# Designing a nanobody against a plasmid stabilization system protein

The target is a plasmid stabilization system protein from Verrucomicrobiota, or possibly one domain of it. The site spans its N-terminal segment, neighbouring helices and strands, and its C-terminal tail.

Target sequence: MKRPAIFHPEAEEEFLAAVAYYAERSPSAAERFDAEIRRLVAQIETMPRRHGPWRHGTRRARARRFPFIVIFVERPTALRIMAVAHIKQHPDYWQERLA

Starting nanobody (VHH): EVQLVESGGGLVQPGGSLRLSCAASGRIDNNGVLGWYRQAPGKGRELVASINVLLGNTGYADSVKGRFTISRDNAKNTLYLQMNSLRPEDTAVYYCAFIVDIDFGPPDSLYTYWGQGTLVTVSS

Computed backbone of the complex, before any changes:
Amino acid sequence: MKRPAIFHPEAEEEFLAAVAYYAERSPSAAERFDAEIRRLVAQIETMPRRHGPWRHGTRRARARRFPFIVIFVERPTALRIMAVAHIKQHPDYWQERLA
Amino acid sequence: EVQLVESGGGLVQPGGSLRLSCAASGRIDNNGVLGWYRQAPGKGRELVASINVLLGNTGYADSVKGRFTISRDNAKNTLYLQMNSLRPEDTAVYYCAFIVDIDFGPPDSLYTYWGQGTLVTVSS
Repeated sequence: MKRPAIFHPEAEEEFLAAVAYYAERSPSAAERFDAEIRRLVAQIETMPRRHGPWRHGTRRARARRFPFIVIFVERPTALRIMAVAHIKQHPDYWQERLA
Repeated sequence: EVQLVESGGGLVQPGGSLRLSCAASGRIDNNGVLGWYRQAPGKGRELVASINVLLGNTGYADSVKGRFTISRDNAKNTLYLQMNSLRPEDTAVYYCAFIVDIDFGPPDSLYTYWGQGTLVTVSS
């Protein structure tokens, strides 16, 4: 691992909101969602190019069994987590985080 | 606004152990990463180990994996690096760092707080 994954503040908010959403319905679903995002971020840190291209020069990592993707971009000193996005949101809603 | 103070460096023989500490003060934002970097003479500063503050994930450079362990005291804002089975190539100045996006800048516009560094020398 050469570079840490670092969340955009709005991606942090999205992750926490999703955890809270699942926790209100099922504590075990919240735990599984949390674990899945941790797994994806670890994969991003280890093998960022294993994940397919997405919009605007980013890449996406798909969550197993949850309707979310983690959108990220590779930079020399960090892997920037730009969004923790529900798949039903507009595909470009997060794009201004790149500017 | 964040201050980082390292301690625990010193001279140790190959195969020995050291534990580094980093006392952090100020606000540690959840979207950031706490980490240990090192810089050997004539080389660039490289990431050794990290903790994602939000997720708790740890990561390690391949050269230290299995020998070094990063940890954080949840209550004290203190970061640790346990270094076991030390080798001469681990000789470096070790820095504590906090890397964060606090201004919503472009993806490569991150802010880094650095400690002063602590020297680790591994020699017979």

All structures and binding outcomes here are computed, and none comes from an experiment. Numbering is sequential along each chain, with no antibody scheme, and mutations are always in the nanobody. Each design is built from and compared with the best so far, the incumbent.

## 1. Leu54 to Phe and Leu55 to Met

In CDR2, Leu54 rests against target Phe7, Glu12, Phe15 and Leu16, and Leu55 against target Phe7, Phe15, Arg38 and Val41. With Phe and Met in their places, predicted binding is greatly diminished.

The new residues keep the same partners, but the pose shifts and nanobody Asn31 loses contacts with target Phe7 and Glu12. The replacements may fit only by displacing the nanobody, though neither can be blamed alone.

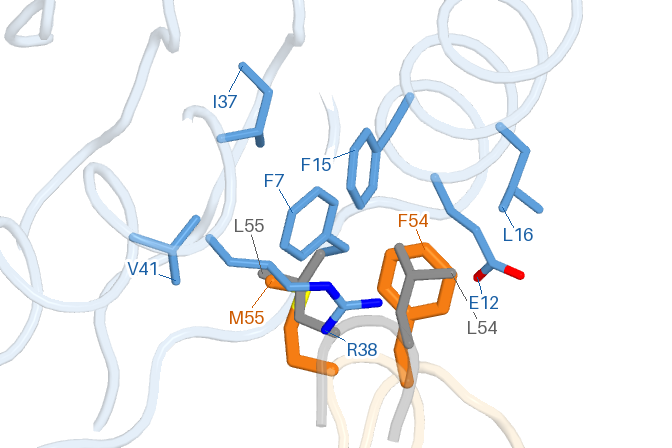
Leu54 to Phe and Leu55 to Met near target Phe7, Phe15 and Arg38, with old side chains gray, new ones orange and target residues blue. Here and below, any dashes link polar atoms that lie close in one sampled model; only those that persist from model to model count as bonds in the text.

## 2. Leu55 to Met

Besides its packing, Leu55 makes a backbone hydrogen bond to target Arg38. A note on Met alone: predicted binding goes sharply down.

No reliable pose emerges. Perhaps flexible methionine fills this hydrophobic patch less snugly than leucine.

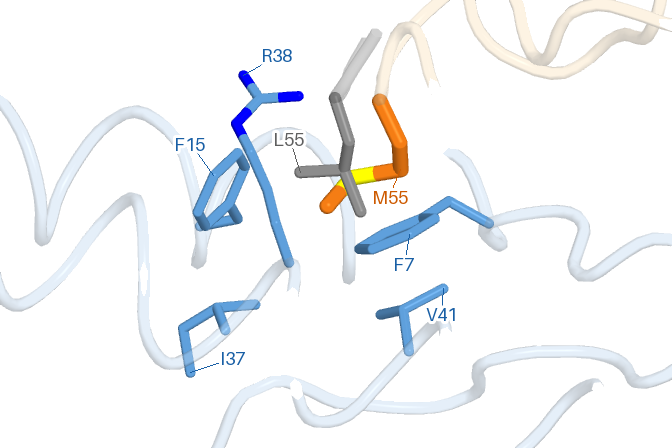
Leu55 to Met near target Phe7, Phe15, Arg38 and Val41.

## 3. Asp101 to Ile

Asp101 in CDR3 touches target Pro9 and forms a salt bridge with target Arg80. The Ile variant is one to drop, as it is expected to bind far worse.

Its placement is uncertain, but isoleucine cannot pair with arginine's charge, so the missing bridge is a likely cause.

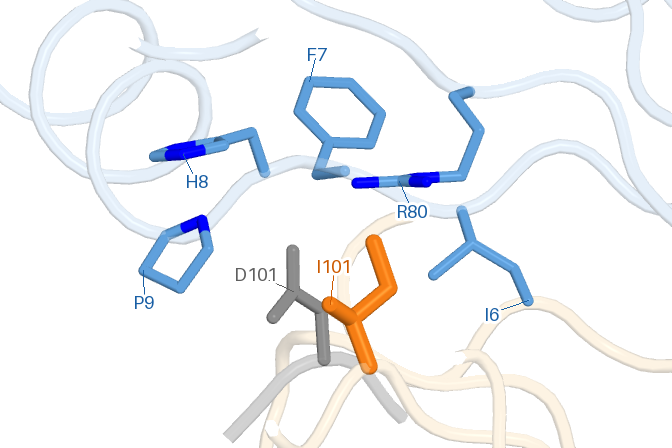
Asp101 to Ile beside target Pro9 and Arg80.

## 4. Asn31 to Phe and Leu110 to Met

Asn31 in CDR1 hydrogen-bonds to the backbone of target Phe7, while Leu110 in CDR3 lies against target Ile6 and Arg80. Mutate them to Phe and Met, and modelled binding is severely diminished.

There is no dependable structure to inspect. Phenylalanine cannot make asparagine's side-chain hydrogen bond, but either mutation could be responsible.

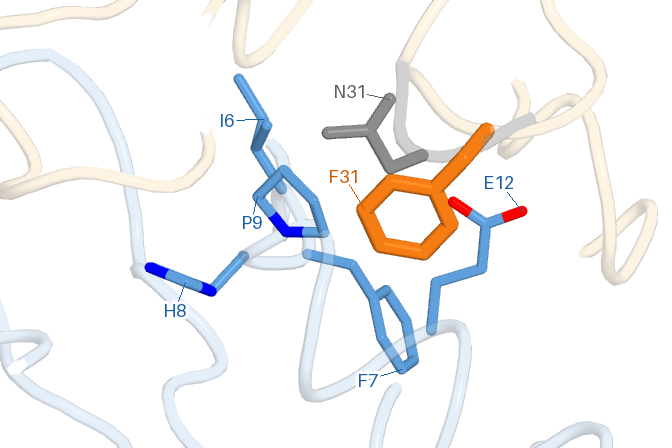
Asn31 to Phe, laid onto the earlier design's pose, near target Phe7 and Glu12.

## 5. Asn57 to Ser and Asp108 to Asn

Asn57 in CDR2 hydrogen-bonds to the backbone of target Arg38, and Asp108 in CDR3 contacts target Arg75. On changing them to Ser and Asn, computed binding goes a long way down.

The pose is unresolved. Serine may be too short for that bond, or removing a negative charge beside arginine may be costly.

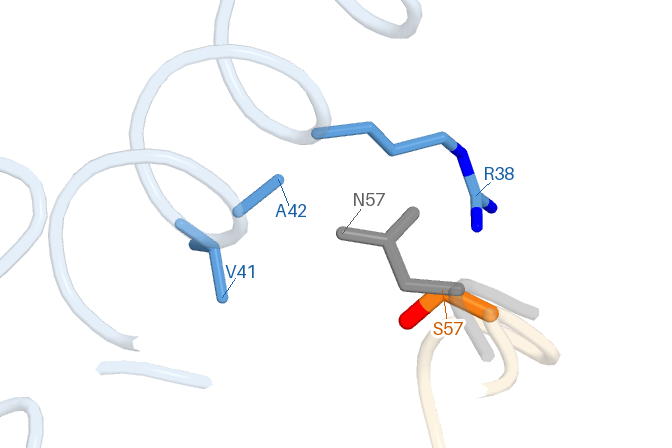
Asn57 to Ser near target Arg38, Val41 and Ala42.

## 6. Leu55 to Ile

Leu55 sits against the rings of target Phe7 and Phe15. The Ile variant is a reject, predicted to bind much worse.

It cannot be placed with confidence. Since these residues are isomers, shape probably matters here: isoleucine branches closer to the backbone.

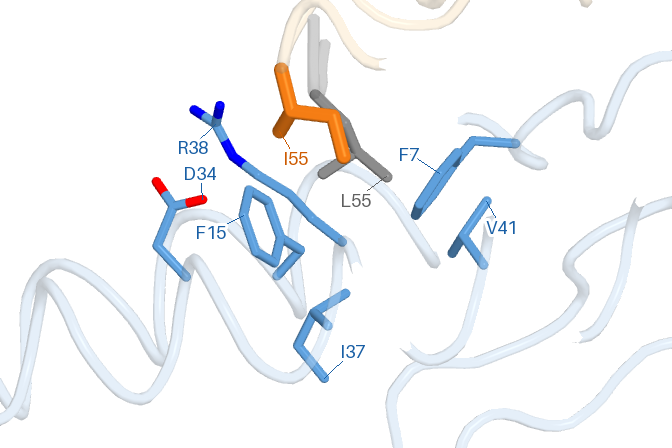
Leu55 to Ile, laid onto the earlier design's pose, near target Phe7, Phe15 and Val41.

## 7. Leu54 to Val

Leu54 reaches target Phe7 and the helix carrying target Glu12, Phe15 and Leu16. In the Val mutant, expected binding is heavily diminished.

Without a trustworthy pose, one can only suggest that shorter, beta-branched valine fails to span that surface.

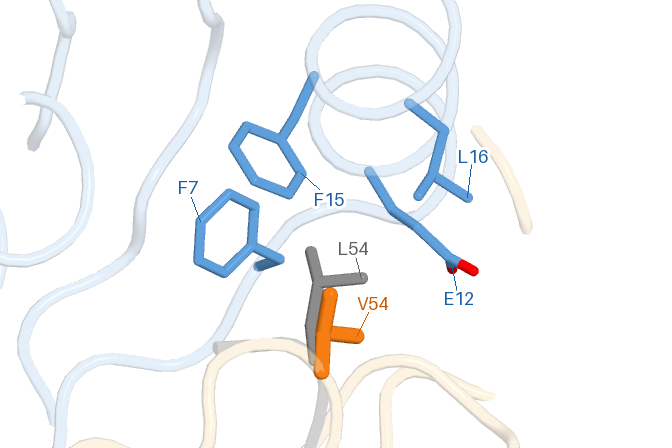
Leu54 to Val, laid onto the earlier design's pose, near target Phe7, Glu12, Phe15 and Leu16.

## 8. Asn57 to Val and Gly59 to Ala

Asn57 bonds to the target backbone at Arg38, while nearby Gly59 only grazes target Met1. As for Val and Ala here, predicted binding falls steeply.

No clear binding mode appears. Valine may give up the hydrogen bond without reaching anything new, and alanine could restrict the backbone. The effects cannot be separated.

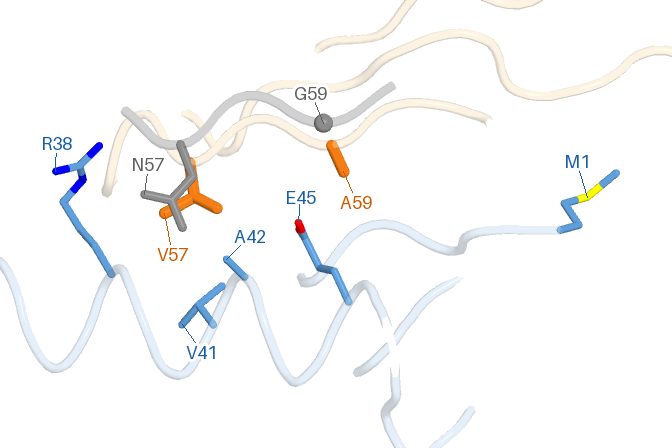
Asn57 to Val and Gly59 to Ala near target Met1, Arg38 and Val41.

## 9. Leu55 to Ala and Leu110 to Asp

Leu55 covers the patch around target Phe15, and Leu110 meets target Ile6 and Arg80. The Ala and Asp variant is a discard, with far weaker computed binding.

Its geometry is uncertain. Both mutations remove hydrophobic surface, a plausible cost even with an arginine near the new aspartate.

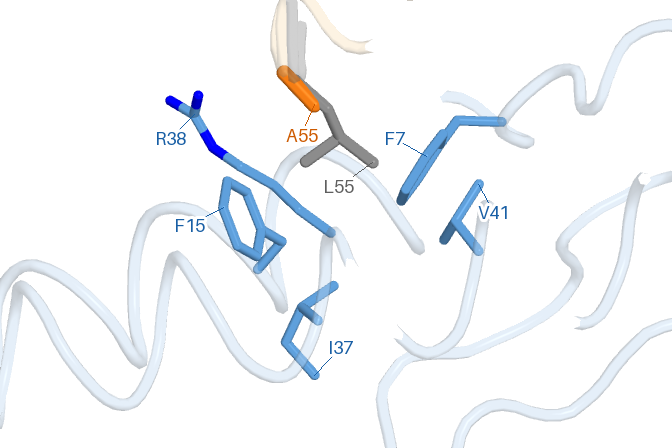
Leu55 to Ala, laid onto the earlier design's pose, near target Phe7, Phe15 and Val41.

## 10. Asn57 to Trp

Asn57 contributes its hydrogen bond to the backbone of target Arg38. Mutate it to Trp, and predicted binding is enhanced. This design becomes the incumbent.

Trp57 lies against target Phe7, Phe15, Ile37, Arg38 and Val41. Nanobody framework residue Leu47 adds contact with target Lys2 and Pro4, while nanobody Asn31 loses contacts with target Phe7 and Glu12. Burying the large ring probably outweighs the lost hydrogen bonds.

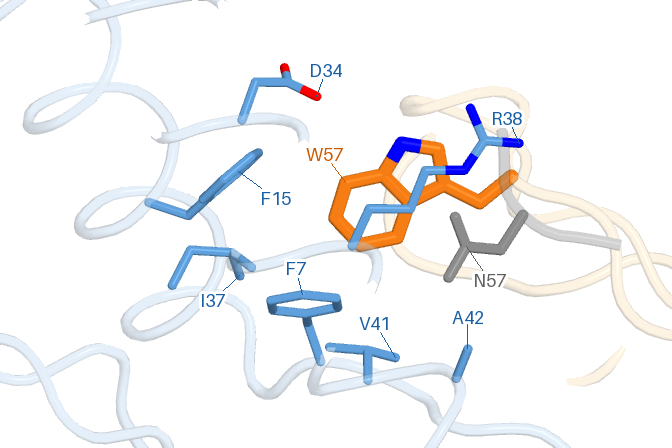
Asn57 to Trp among target Phe7, Phe15, Ile37, Arg38 and Val41.

## 11. Ser50 to Thr and Leu54 to Lys

In the new incumbent, Ser50 of CDR2 brushes target Met1 and Pro4, and Leu54 now packs only against target Glu12. A note on Thr and Lys together: predicted binding goes up. Both are carried forward with Trp57.

Lys54 forms a salt bridge with target Glu13 and lies along target Glu12 and Leu16, the latter now also reached by nanobody Leu55. Thr50 hardly meets the target. Charge pairing looks the likelier explanation, but neither mutation is tested alone.

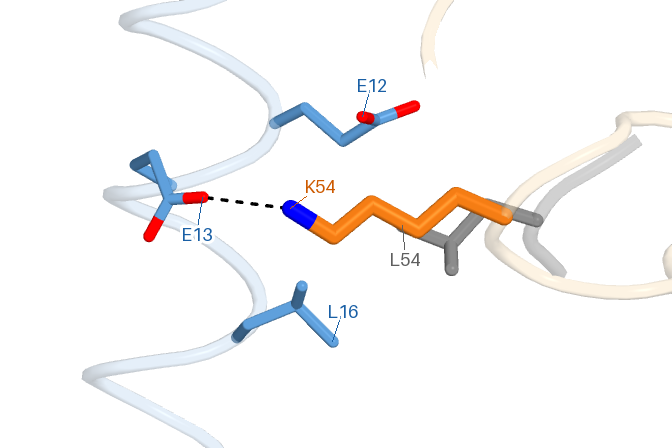
Leu54 to Lys beside target Glu12, Glu13 and Leu16.

## 12. Thr58 to Leu and Leu110 to Ile

Thr58 in CDR2 skims target Arg38, and Leu110 rests on target Ile6 and Arg80. The Leu and Ile variant is set aside, as it is modelled to bind worse.

Leu58 remains peripheral. Ile110 keeps target Arg80 but trades Ile6 for Arg75 and Ala78, and nanobody Lys54 and Leu55 both leave target Leu16. Lost hydrophobic packing may outweigh gains such as a salt bridge from Lys54 to target Glu12, though each mutation's share is unknown.

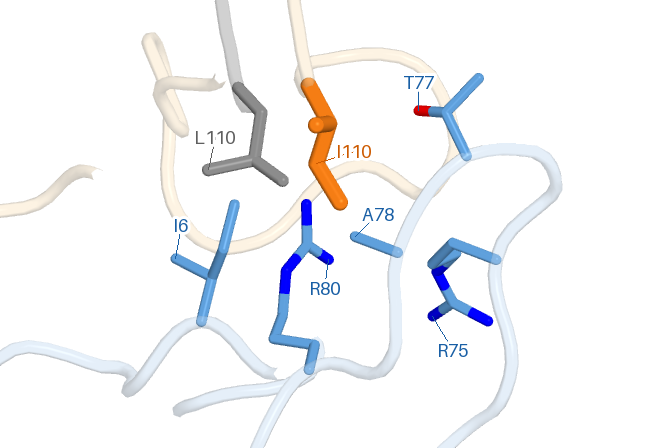
Leu110 to Ile near target Ile6, Arg75, Ala78 and Arg80.

## 13. Asn52 to Phe

Asn52 in CDR2 has only glancing contact with target Phe7 and Glu12. In the Phe mutant, computed binding is greatly diminished.

Phe52 actually gains packing against target Ala5 and Phe7, while nanobody Asp101 loses target Pro9. These contacts do not explain so large a fall, although the ring might crowd the loop.

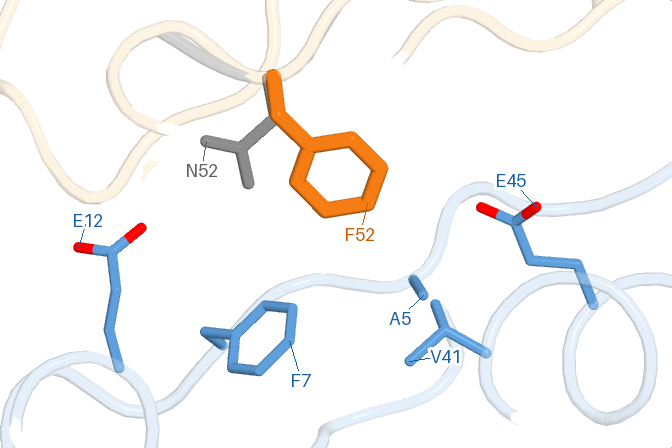
Asn52 to Phe near target Ala5, Phe7 and Glu12.

## 14. Asp108 to Trp

In the incumbent, Asp108 forms a salt bridge with target Arg75. With Trp here, expected binding drops sharply.

Trp108 finds no stable partner, and nanobody Asp101 and Phe104 lose their packing on target Pro9. The mutation seems to sacrifice a charge pair without burying the ring in return.

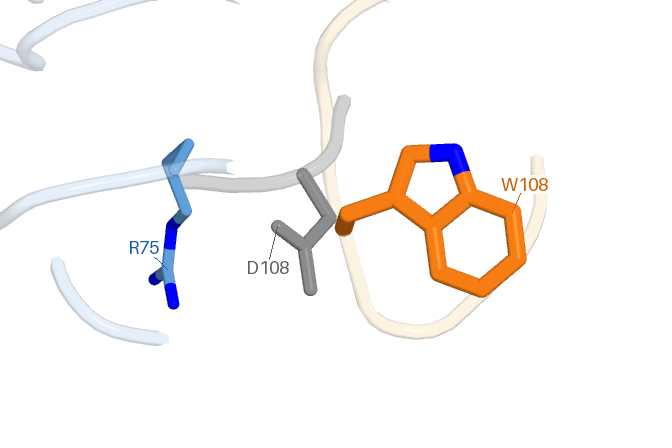
Asp108 to Trp with target Arg75.

## 15. Pro107 to Gly

Pro107 in CDR3 nestles among target Val73, Arg75, Arg80, Met82 and Leu98, with a backbone hydrogen bond to that Arg80. The Gly variant is not kept, since it is predicted to bind worse.

Gly107 merely grazes target Ala99, and nanobody Pro106 loses its own backbone bond to target Arg80. Proline likely both fills the pocket and holds the loop in shape.

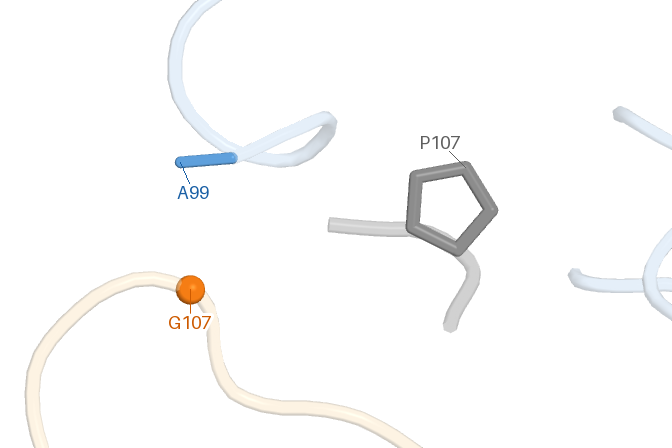
Pro107 to Gly near target Ala99, with the old binder laid onto the new pose.

## 16. Trp57 to Thr

Trp57 spans target Phe7, Phe15, Ile37, Arg38 and Val41. Mutate it to Thr, and modelled binding is strongly diminished.

Thr57 reaches only target Arg38. Nanobody Leu55 regains its backbone bond to that residue, apparently too little compensation. This supports the idea that tryptophan's value lies in its broad hydrophobic reach.

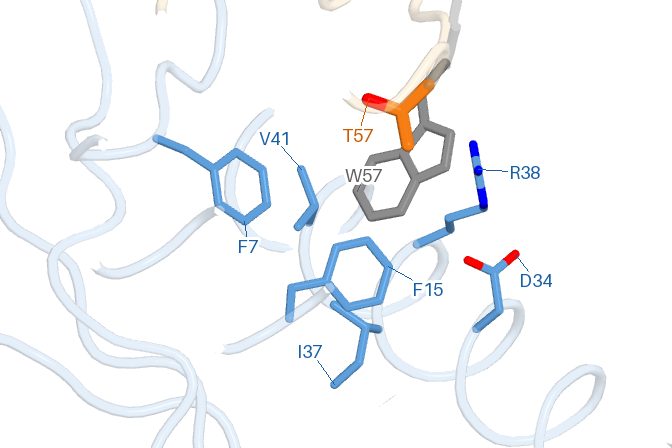
Trp57 to Thr near target Phe7, Phe15, Ile37, Arg38 and Val41.

## 17. Pro107 to Val

Pro107 occupies the pocket that includes target Val73, Met82 and Leu98. A note on Val in its place: predicted binding goes down.

Val107 touches only target Arg75. The backbone bonds from nanobody positions 106 and 107 to target Arg80 disappear, as does the bridge from nanobody Asp108 to target Arg75. A hydrophobic residue of similar size apparently cannot replace proline's geometry.

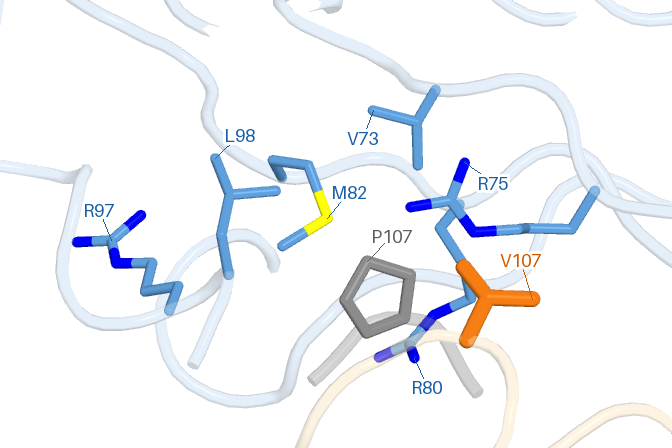
Pro107 to Val near target Val73, Arg75, Arg80, Met82 and Leu98.

## The final design and what this target wants

The best is design 11, carrying Ser50 to Thr, Leu54 to Lys and Asn57 to Trp. It is predicted to bind far better than the starting nanobody, and its interface is modelled with confidence.

Final sequence: EVQLVESGGGLVQPGGSLRLSCAASGRIDNNGVLGWYRQAPGKGRELVATINVKLGWTGYADSVKGRFTISRDNAKNTLYLQMNSLRPEDTAVYYCAFIVDIDFGPPDSLYTYWGQGTLVTVSS

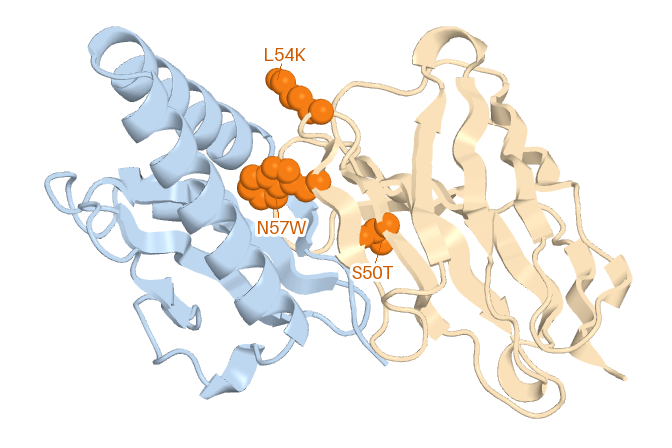
The final complex, with the target pale blue, the nanobody pale orange and its mutated side chains Thr50, Lys54 and Trp57 as orange spheres.

In CDR2, the predictions favor a large aromatic, Trp57, on the patch formed by target Phe7, Phe15, Ile37 and Val41, with nanobody Leu55 alongside. They also favor Lys54 near target Glu12 and Glu13, although it is seen only together with Thr50 and Trp57.

In CDR3, they favor rigid Pro107 in its pocket and acidic side chains at 101 and 108, facing target Arg80 and Arg75 respectively. Nanobody Val33, Ile99 and Leu110 cover target Ile6, and framework Leu47 rests on the target's N-terminus.

The predictions argue against removing those acids, replacing Pro107, shrinking Trp57 or putting a bulky ring at nanobody position 52. Even conservative swaps deserve caution: in the starting nanobody, Met or Ile at 55 and Val at 54 each greatly weaken predicted binding.